# Mutations in an antibody Fv directed at an HMA domain-containing protein

One loop asparagine stands out in the binding site of this HMA domain-containing protein, because three residues of the starting antibody Fv form hydrogen bonds with it. Most of the remaining site lies on neighbouring helices.

Target sequence: MALFGSKKAITLSVEGMTCEHCEMKVRNALSGVNGVKKVVKVDRGGGVAVVSTNAKSEVTADALVQAVSDAGYTAKA

Starting Fv: VH: EVQLVQSGAEVKKPGSSVKVSCKASGGSFSYYSISWVRQAPGQGLEWMGGIFFYFGAPNYAQKFQGRVTITADESTSTAYMELSSLRSEDTAVYYCARNGNYIFDYDGSWGQGTLVTVSS VL: NFMLTQPHSVSESPGKTVTISCTRSSGSIGRYYIYWYQQRPGSAPTTVIYRNDERPSGVPDRFSGSIDSSSNSASLTISGLKTEDEADYYCQSISFSTFSAVFGGGTKLTVL

Computed backbone of the complex, before any changes:
Amino acid sequence: MALFGSKKAITLSVEGMTCEHCEMKVRNALSGVNGVKKVVKVDRGGGVAVVSTNAKSEVTADALVQAVSDAGYTAKA
Amino acid sequence: EVQLVQSGAEVKKPGSSVKVSCKASGGSFSYYSISWVRQAPGQGLEWMGGIFFYFGAPNYAQKFQGRVTITADESTSTAYMELSSLRSEDTAVYYCARNGNYIFDYDGSWGQGTLVTVSS
Amino acid sequence: NFMLTQPHSVSESPGKTVTISCTRSSGSIGRYYIYWYQQRPGSAPTTVIYRNDERPSGVPDRFSGSIDSSSNSASLTISGLKTEDEADYYCQSISFSTFSAVFGGGTKLTVL
Repeated sequence: MALFGSKKAITLSVEGMTCEHCEMKVRNALSGVNGVKKVVKVDRGGGVAVVSTNAKSEVTADALVQAVSDAGYTAKA
Repeated sequence: EVQLVQSGAEVKKPGSSVKVSCKASGGSFSYYSISWVRQAPGQGLEWMGGIFFYFGAPNYAQKFQGRVTITADESTSTAYMELSSLRSEDTAVYYCARNGNYIFDYDGSWGQGTLVTVSS
Repeated sequence: NFMLTQPHSVSESPGKTVTISCTRSSGSIGRYYIYWYQQRPGSAPTTVIYRNDERPSGVPDRFSGSIDSSSNSASLTISGLKTEDEADYYCQSISFSTFSAVFGGGTKLTVL
């Protein structure tokens, strides 16, 4: 996998986002995880969050699920 | 470049309240958040709370819960921090700081500080 | 929830290198990003390192940040020390369970 082509997008399903403030809390929690480059999308209507990771990052779906849990919401990879 | 300009120094009596303003200029108002951080004389930085301008929904440090109120006025691009039931140990310089798109990501803008002196 | 512990003071001569530590009391230092702030006397803080090891525009490359999982700490390293580097330095992490910033106690750097 080439470095420029190996950037990884991780998609989570996220429960409990009922308002724009909830979306911003989830976005902020995900953006603070070491190895996250960008929070690409947080969509409360679809219950979805998508992040891109730094090249060669060790960040895992489990770390992201935990960050959403720390913020008070439930996520699955 | 965003600049944050705070209201002037205040001298207060114990038991009173103070309200410090922080006006943002030079940037988009949307999705910014403002944090309030204080520093007592000779002491370190202490986070008090913050607010997103768009939502008007504050978060407070547990230590200040019940005594601090943080608000924002989108029309004037101004955030406010009000601290009630003042004590002498509340004497400090109060700073506002702007986050980018993510809370606590303080990448550029701090206000000049507002000295609040609480004396008997 | 957790504390960030810094040495109270450090000193070093001009041209030398200093490292300021920031140790997390519980939970992994490496899970969430670490930030570093410089505060010169009488001035507001300014950011010198964000997201563990990145420098804002205008911060010289002699400032660097690192994470050490084995000691559960972050470090700010300043090489080629100049007298203008004399300041207080604070590390900061985030608690997303309480949506709060957590600052270290601060380190006074003296350049002798």

All structures and binding outcomes described here are predicted computationally, and none has been measured. Numbering is sequential along each chain and follows no antibody scheme. Binder residues carry the prefix VH or VL, while unprefixed residues belong to the target. Each variant is made from and compared with the current lead, initially the starting Fv.

## VL Tyr33Asp

VL Tyr33, in CDR-L1, lies against Gly32, Val33 and Asn34 and hydrogen-bonds to the backbones of Gly32, Gly35 and Val36. Bearing aspartate here, the binder is predicted to bind less strongly, and the mutation is dropped. No reliable pose emerges, so the new contacts are unknown, but a short carboxylate probably cannot span the loop as tyrosine does.

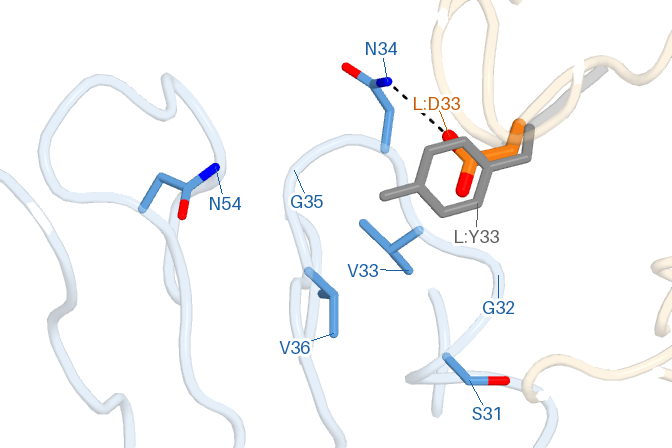
VL Tyr33Asp beside target Ser31 to Val36 and Asn54, with the old side chain gray, the new one orange and the target blue. Here and below, any dashes link polar atoms that lie close in one sampled model; a bond that most other predictions lack is treated as absent in the text.

## VH Phe55Tyr and VH Asn101Asp

VH Phe55, in CDR-H2, rests on Glu20, His21 and Met24, whereas VH Asn101, in CDR-H3, has no stable contact. In the variant with tyrosine and aspartate, respectively, the modelled interaction is strengthened, and it becomes the current lead. The tyrosine retains Glu20 and Met24, the aspartate grazes Arg27, and VH Tyr102 gains contact with Asn28. A negative charge near Arg27 may help, but neither mutation can be credited alone.

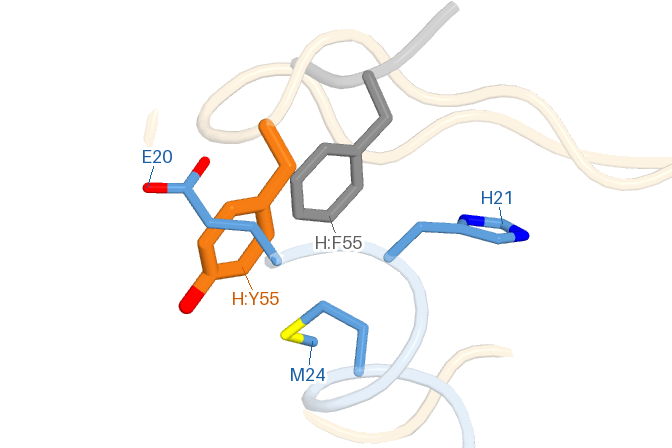
VH Phe55Tyr with target Glu20, His21 and Met24.

## VH Pro58Leu

VH Pro58, in CDR-H2, only brushes His21. After mutation to leucine, the predicted interface is plausibly less stable, so proline stays. Leucine makes no lasting contact, and proline's rigidity may be what holds the neighbouring residues in position.

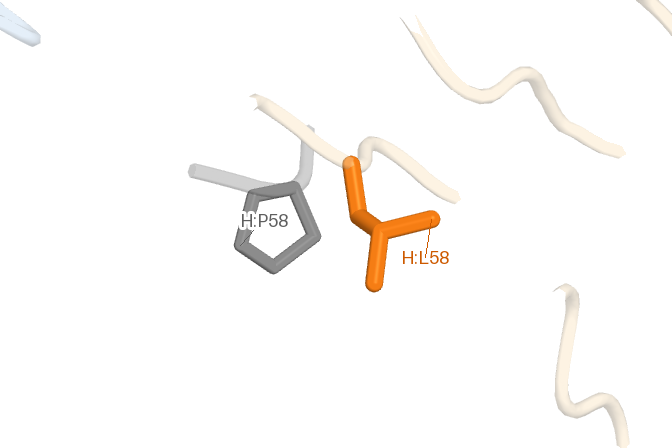
VH Pro58Leu, with no target residue near enough to draw.

## VL Phe99Val

VL Phe99, in CDR-L3, packs against Lys25 and Asn28. For valine, the computed verdict is unfavorable, and the current lead stands. Both contacts disappear, as does the backbone hydrogen bond from VH Ile103 to Asn28. Valine is probably too short to reach and steady this helix.

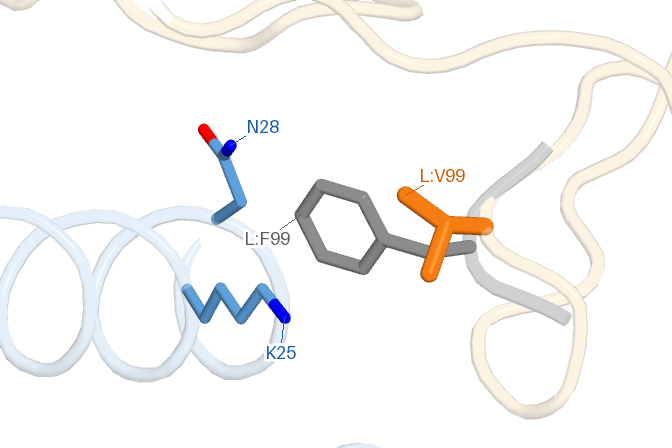
VL Phe99Val with target Lys25 and Asn28.

## VH Ile103Leu

VH Ile103, in CDR-H3, touches Asn28 and hydrogen-bonds to it through its own backbone. With leucine substituted, the binder is expected to bind more strongly, and the mutation is carried forward. The contacts are unchanged and do not explain the gain.

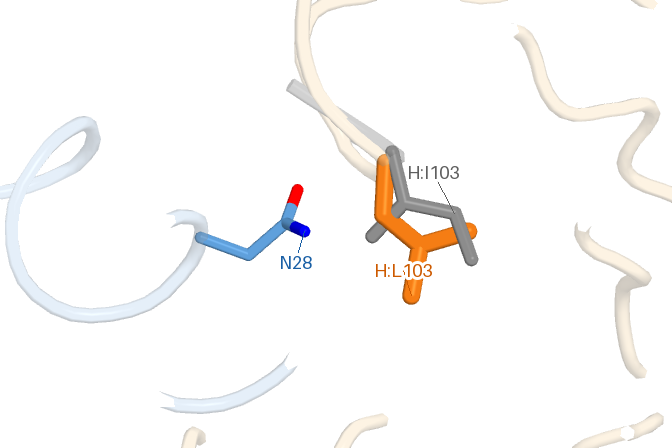
VH Ile103Leu with target Asn28.

## VL Phe96Leu and VL Ser97Asn

In CDR-L3, VL Phe96 covers Asn28, Ala29 and Gly32, and VL Ser97 just reaches Asp70. In the variant carrying leucine and asparagine, the predicted interaction is stronger, and both are kept. Leucine sits against Ala29, Ala67 and Asp70, while asparagine remains at the edge of Asp70. Leucine may fit between the helices more easily than a ring, although this pair does not separate the two effects.

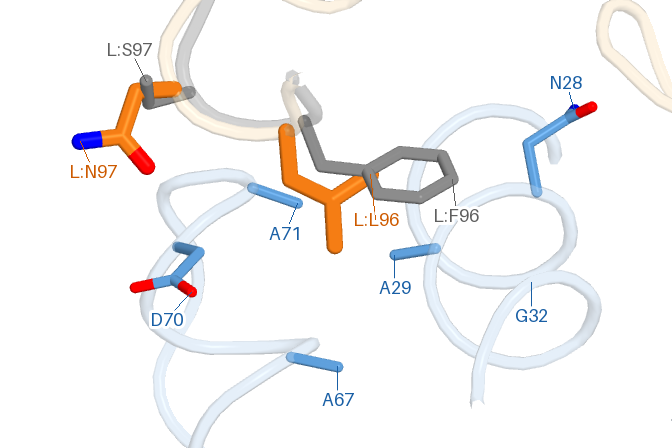
VL Phe96Leu and VL Ser97Asn with target Asn28, Ala29, Gly32, Ala67, Asp70 and Ala71.

## VL Leu96Phe

VL Leu96, which contacts Ala29, Ala67 and Asp70, reverts to phenylalanine while VL Asn97 remains. The modelled interface is plausibly less stable, so leucine is retained. The ring meets Asn28, Ala29, Gly32 and Asp70 but misses Ala67, and VL Tyr33 loses a hydrogen bond to Asn54. This reversion isolates a benefit of leucine, perhaps its smaller, more adaptable shape.

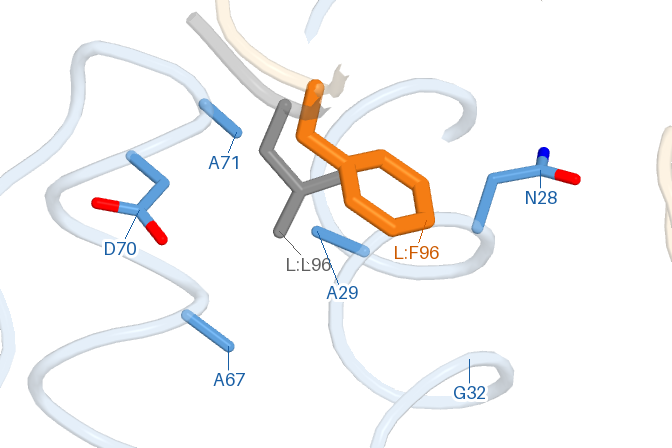
VL Leu96Phe with target Asn28, Ala29, Gly32, Ala67, Asp70 and Ala71.

## VH Leu103Gln

VH Leu103 holds Asn28 through a backbone hydrogen bond. For glutamine, the predicted verdict is unfavorable, and the mutation is discarded. The bond survives, which suggests that the cost lies in placing a polar side chain where a nonpolar one fits better.

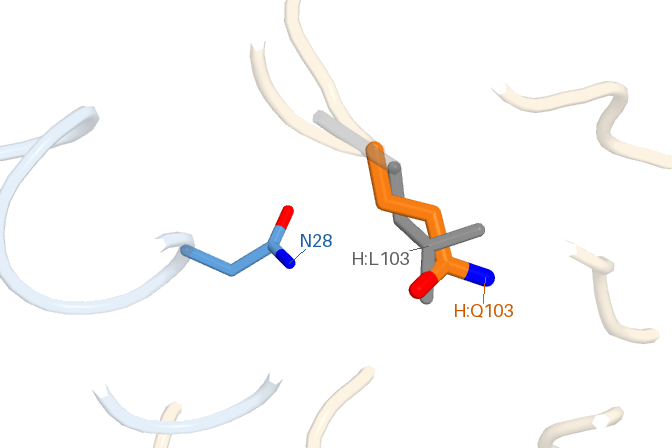
VH Leu103Gln with target Asn28.

## VH Tyr31Asp

VH Tyr31, in CDR-H1, makes no persistent target contact. Bearing aspartate, the binder is predicted to bind with about the same strength, and the current lead is unchanged. Aspartate also stays clear of the target, which probably explains the tolerance.

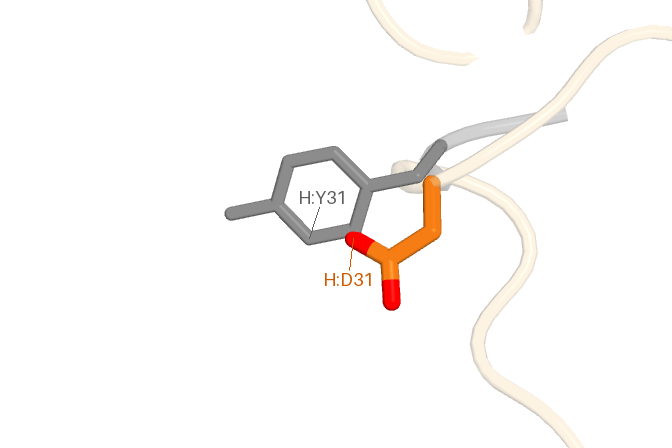
VH Tyr31Asp, with no target residue near enough to draw.

## VL Tyr33Phe

This mutation removes the hydroxyl of VL Tyr33, a residue that lines the loop and, in the current lead, also bonds to Asn54. The computed interaction is greatly weakened, and tyrosine stays. Phenylalanine preserves the packing and the backbone bond with Gly32, but loses the hydrogen bonds to Gly35, Val36 and Asn54. The hydroxyl therefore appears to be a principal anchor.

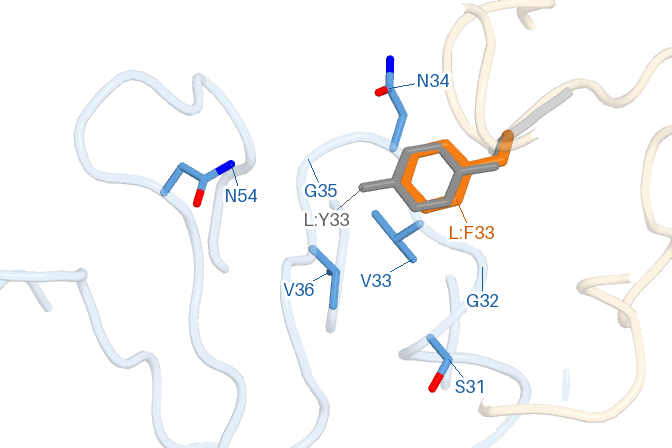
VL Tyr33Phe with target Ser31 to Val36 and Asn54.

## VL Ile94Tyr and VL Leu96His

In CDR-L3, VL Ile94 skims Gly32, and VL Leu96 contacts Ala29, Ala67 and Asp70. With tyrosine and histidine in their places, the predicted interface is much less stable, and neither is adopted. Tyrosine grazes Asn28 and histidine keeps only Asp70, although VH Ala57 gains contact with Met24. The rings may crowd this region, but their separate effects are unresolved.

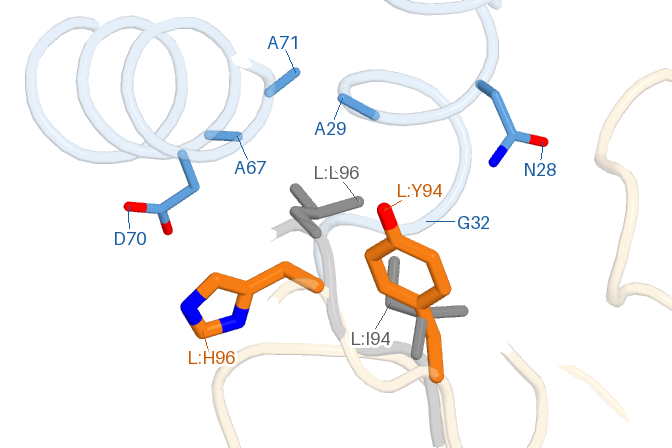
VL Leu96His and VL Ile94Tyr with target Asn28, Ala29, Gly32, Ala67, Asp70 and Ala71.

## VH Asn99Gly

VH Asn99, in CDR-H3, has no sustained contact with the target. For glycine, the computed verdict is favorable, and this variant becomes the current lead. Glycine makes no stable contact either, but VH Tyr102 exchanges Arg27 for Gly32. A more permissive backbone may let the loop settle differently.

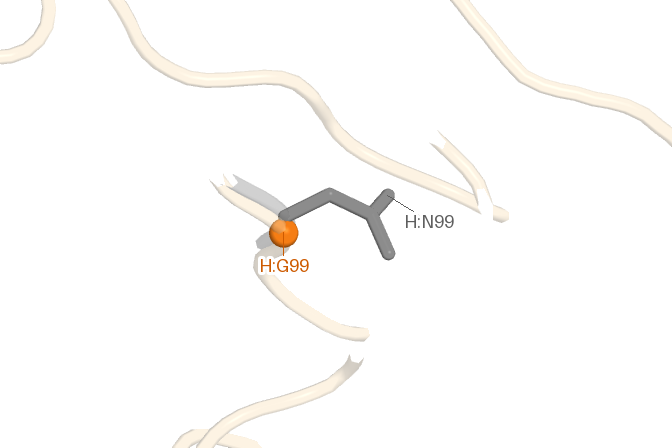
VH Asn99Gly, with no target residue near enough to draw.

## VH Asp101Asn and VL Arg31His

VH Asp101 now brushes Asn28, and VL Arg31, in CDR-L1, pairs backbone to backbone with Asn34. Bearing asparagine and histidine, the binder has essentially unchanged predicted affinity, and the pair is set aside. Asparagine grazes Arg27, while histidine keeps the Asn34 bond, bonds to the Ala63 backbone and touches Gln66. Either the added contacts are worth little or the mutations offset each other.

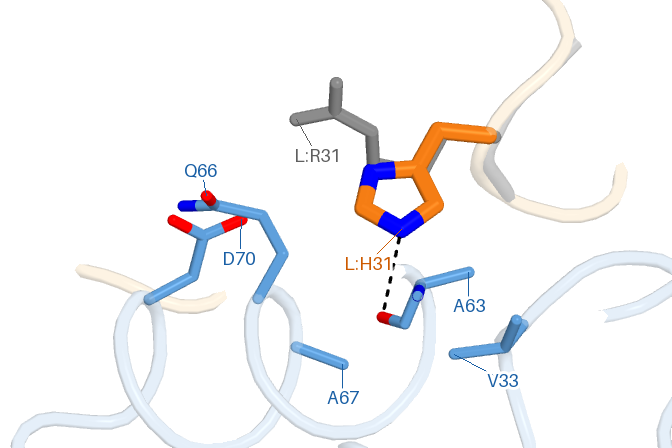
VL Arg31His with target Val33, Ala63, Gln66, Ala67 and Asp70.

## VH Leu103Ser and VL Tyr33Lys

VH Leu103 bonds to Asn28, and VL Tyr33 grips the stretch from Gly32 to Val36. In the variant with serine and lysine, the modelled interaction is far weaker, and both are rejected. Serine adds a hydrogen bond to Asn28. Lysine keeps most loop contacts but bonds to the Ser31 backbone in place of Gly35. Both positions have already proved sensitive, and these polar bonds probably cannot replace the shape and nonpolar bulk removed.

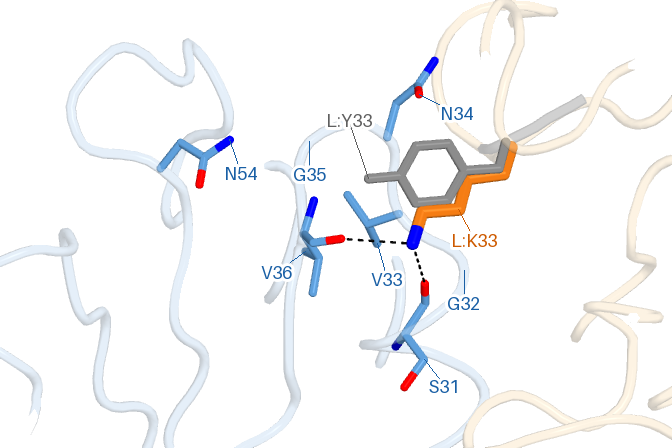
VL Tyr33Lys with target Ser31 to Val36 and Asn54.

## VH Phe52Ser and VL Asn97Ser

VH Phe52, in CDR-H2, rests on Met24, and VL Asn97 now shares a backbone hydrogen bond with Asp70. With serine at both positions, the predicted interface is plausibly as stable as before, and the current lead stands. The Met24 contact vanishes and the Asp70 contact becomes marginal, but VH Asp101 forms a salt bridge with Arg27, which may compensate.

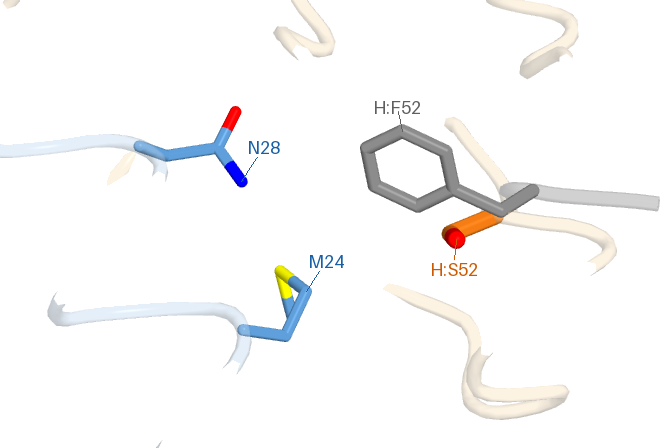
VH Phe52Ser with target Met24 and Asn28.

## VL Asn52Glu

VL Asn52, in CDR-L2, hydrogen-bonds to Asn34. For glutamate, the predicted verdict is unfavorable, and asparagine is kept. Glutamate also bonds to Asn34, so the contacts leave the loss unexplained, though its length or charge may suit this loop poorly.

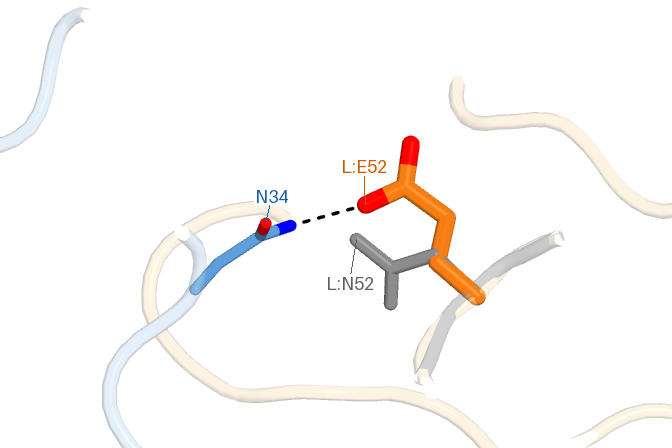
VL Asn52Glu with target Asn34.

## VL Leu96Glu

VL Leu96 lies against Ala29, Ala67 and Asp70. Bearing glutamate, the binder is expected to bind about as strongly, and leucine remains. Glutamate only skims Asp70 and VL Phe99 loses Asn28, but VL Arg31 gains a salt bridge with Asp70 and VL Thr98 meets Ala29. These gains may balance the lost packing.

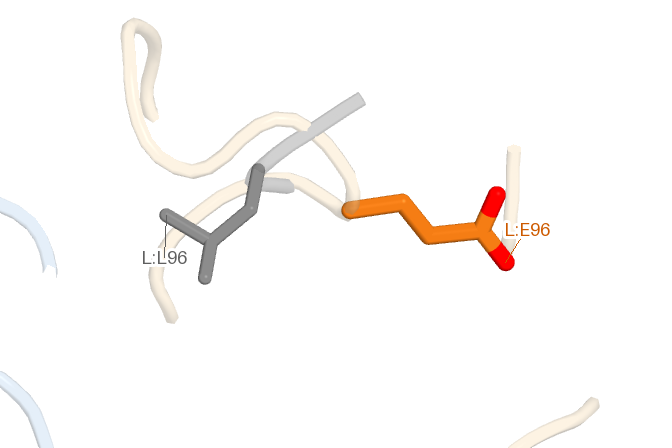
VL Leu96Glu, with the old binder laid onto the new pose and no target residue near enough to draw.

## The resulting design

The best design overall combines VH Phe55Tyr, VH Asn99Gly, VH Asn101Asp, VH Ile103Leu, VL Phe96Leu and VL Ser97Asn. It is predicted to bind far better than the starting Fv, and its interface is modelled with confidence.

Final Fv: VH: EVQLVQSGAEVKKPGSSVKVSCKASGGSFSYYSISWVRQAPGQGLEWMGGIFFYYGAPNYAQKFQGRVTITADESTSTAYMELSSLRSEDTAVYYCARGGDYLFDYDGSWGQGTLVTVSS VL: NFMLTQPHSVSESPGKTVTISCTRSSGSIGRYYIYWYQQRPGSAPTTVIYRNDERPSGVPDRFSGSIDSSSNSASLTISGLKTEDEADYYCQSISLNTFSAVFGGGTKLTVL

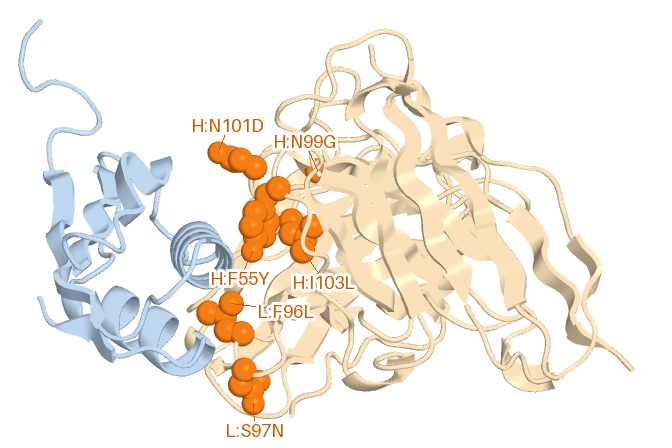
The final complex, with the target pale blue, the binder pale orange and side chains that differ from the start as orange spheres.

The predictions favor a binder that secures the Asn34 loop with hydrogen bonds and packs against the adjacent helices. The clearest preference is for tyrosine, with its hydroxyl, at VL 33. Asn34 itself is held by the backbones of VL Gly30 and VL Arg31 and by VL 52, where a short neutral amide is preferred to glutamate. On the helices, VL Tyr32 bonds to Asp70, and the models favor a large ring at VL 99 and leucine at VH 103, both beside Asn28. Leucine outperforms phenylalanine at VL 96, although glutamate is tolerated. Glycine at VH 99 and proline at VH 58 probably help through loop shape, while VH 31 and perhaps VH 52 leave room for change.

The predictions argue against replacing VL Tyr33, shortening VL Phe99, making VH 103 polar, or placing rings at VL 94 and VL 96 together.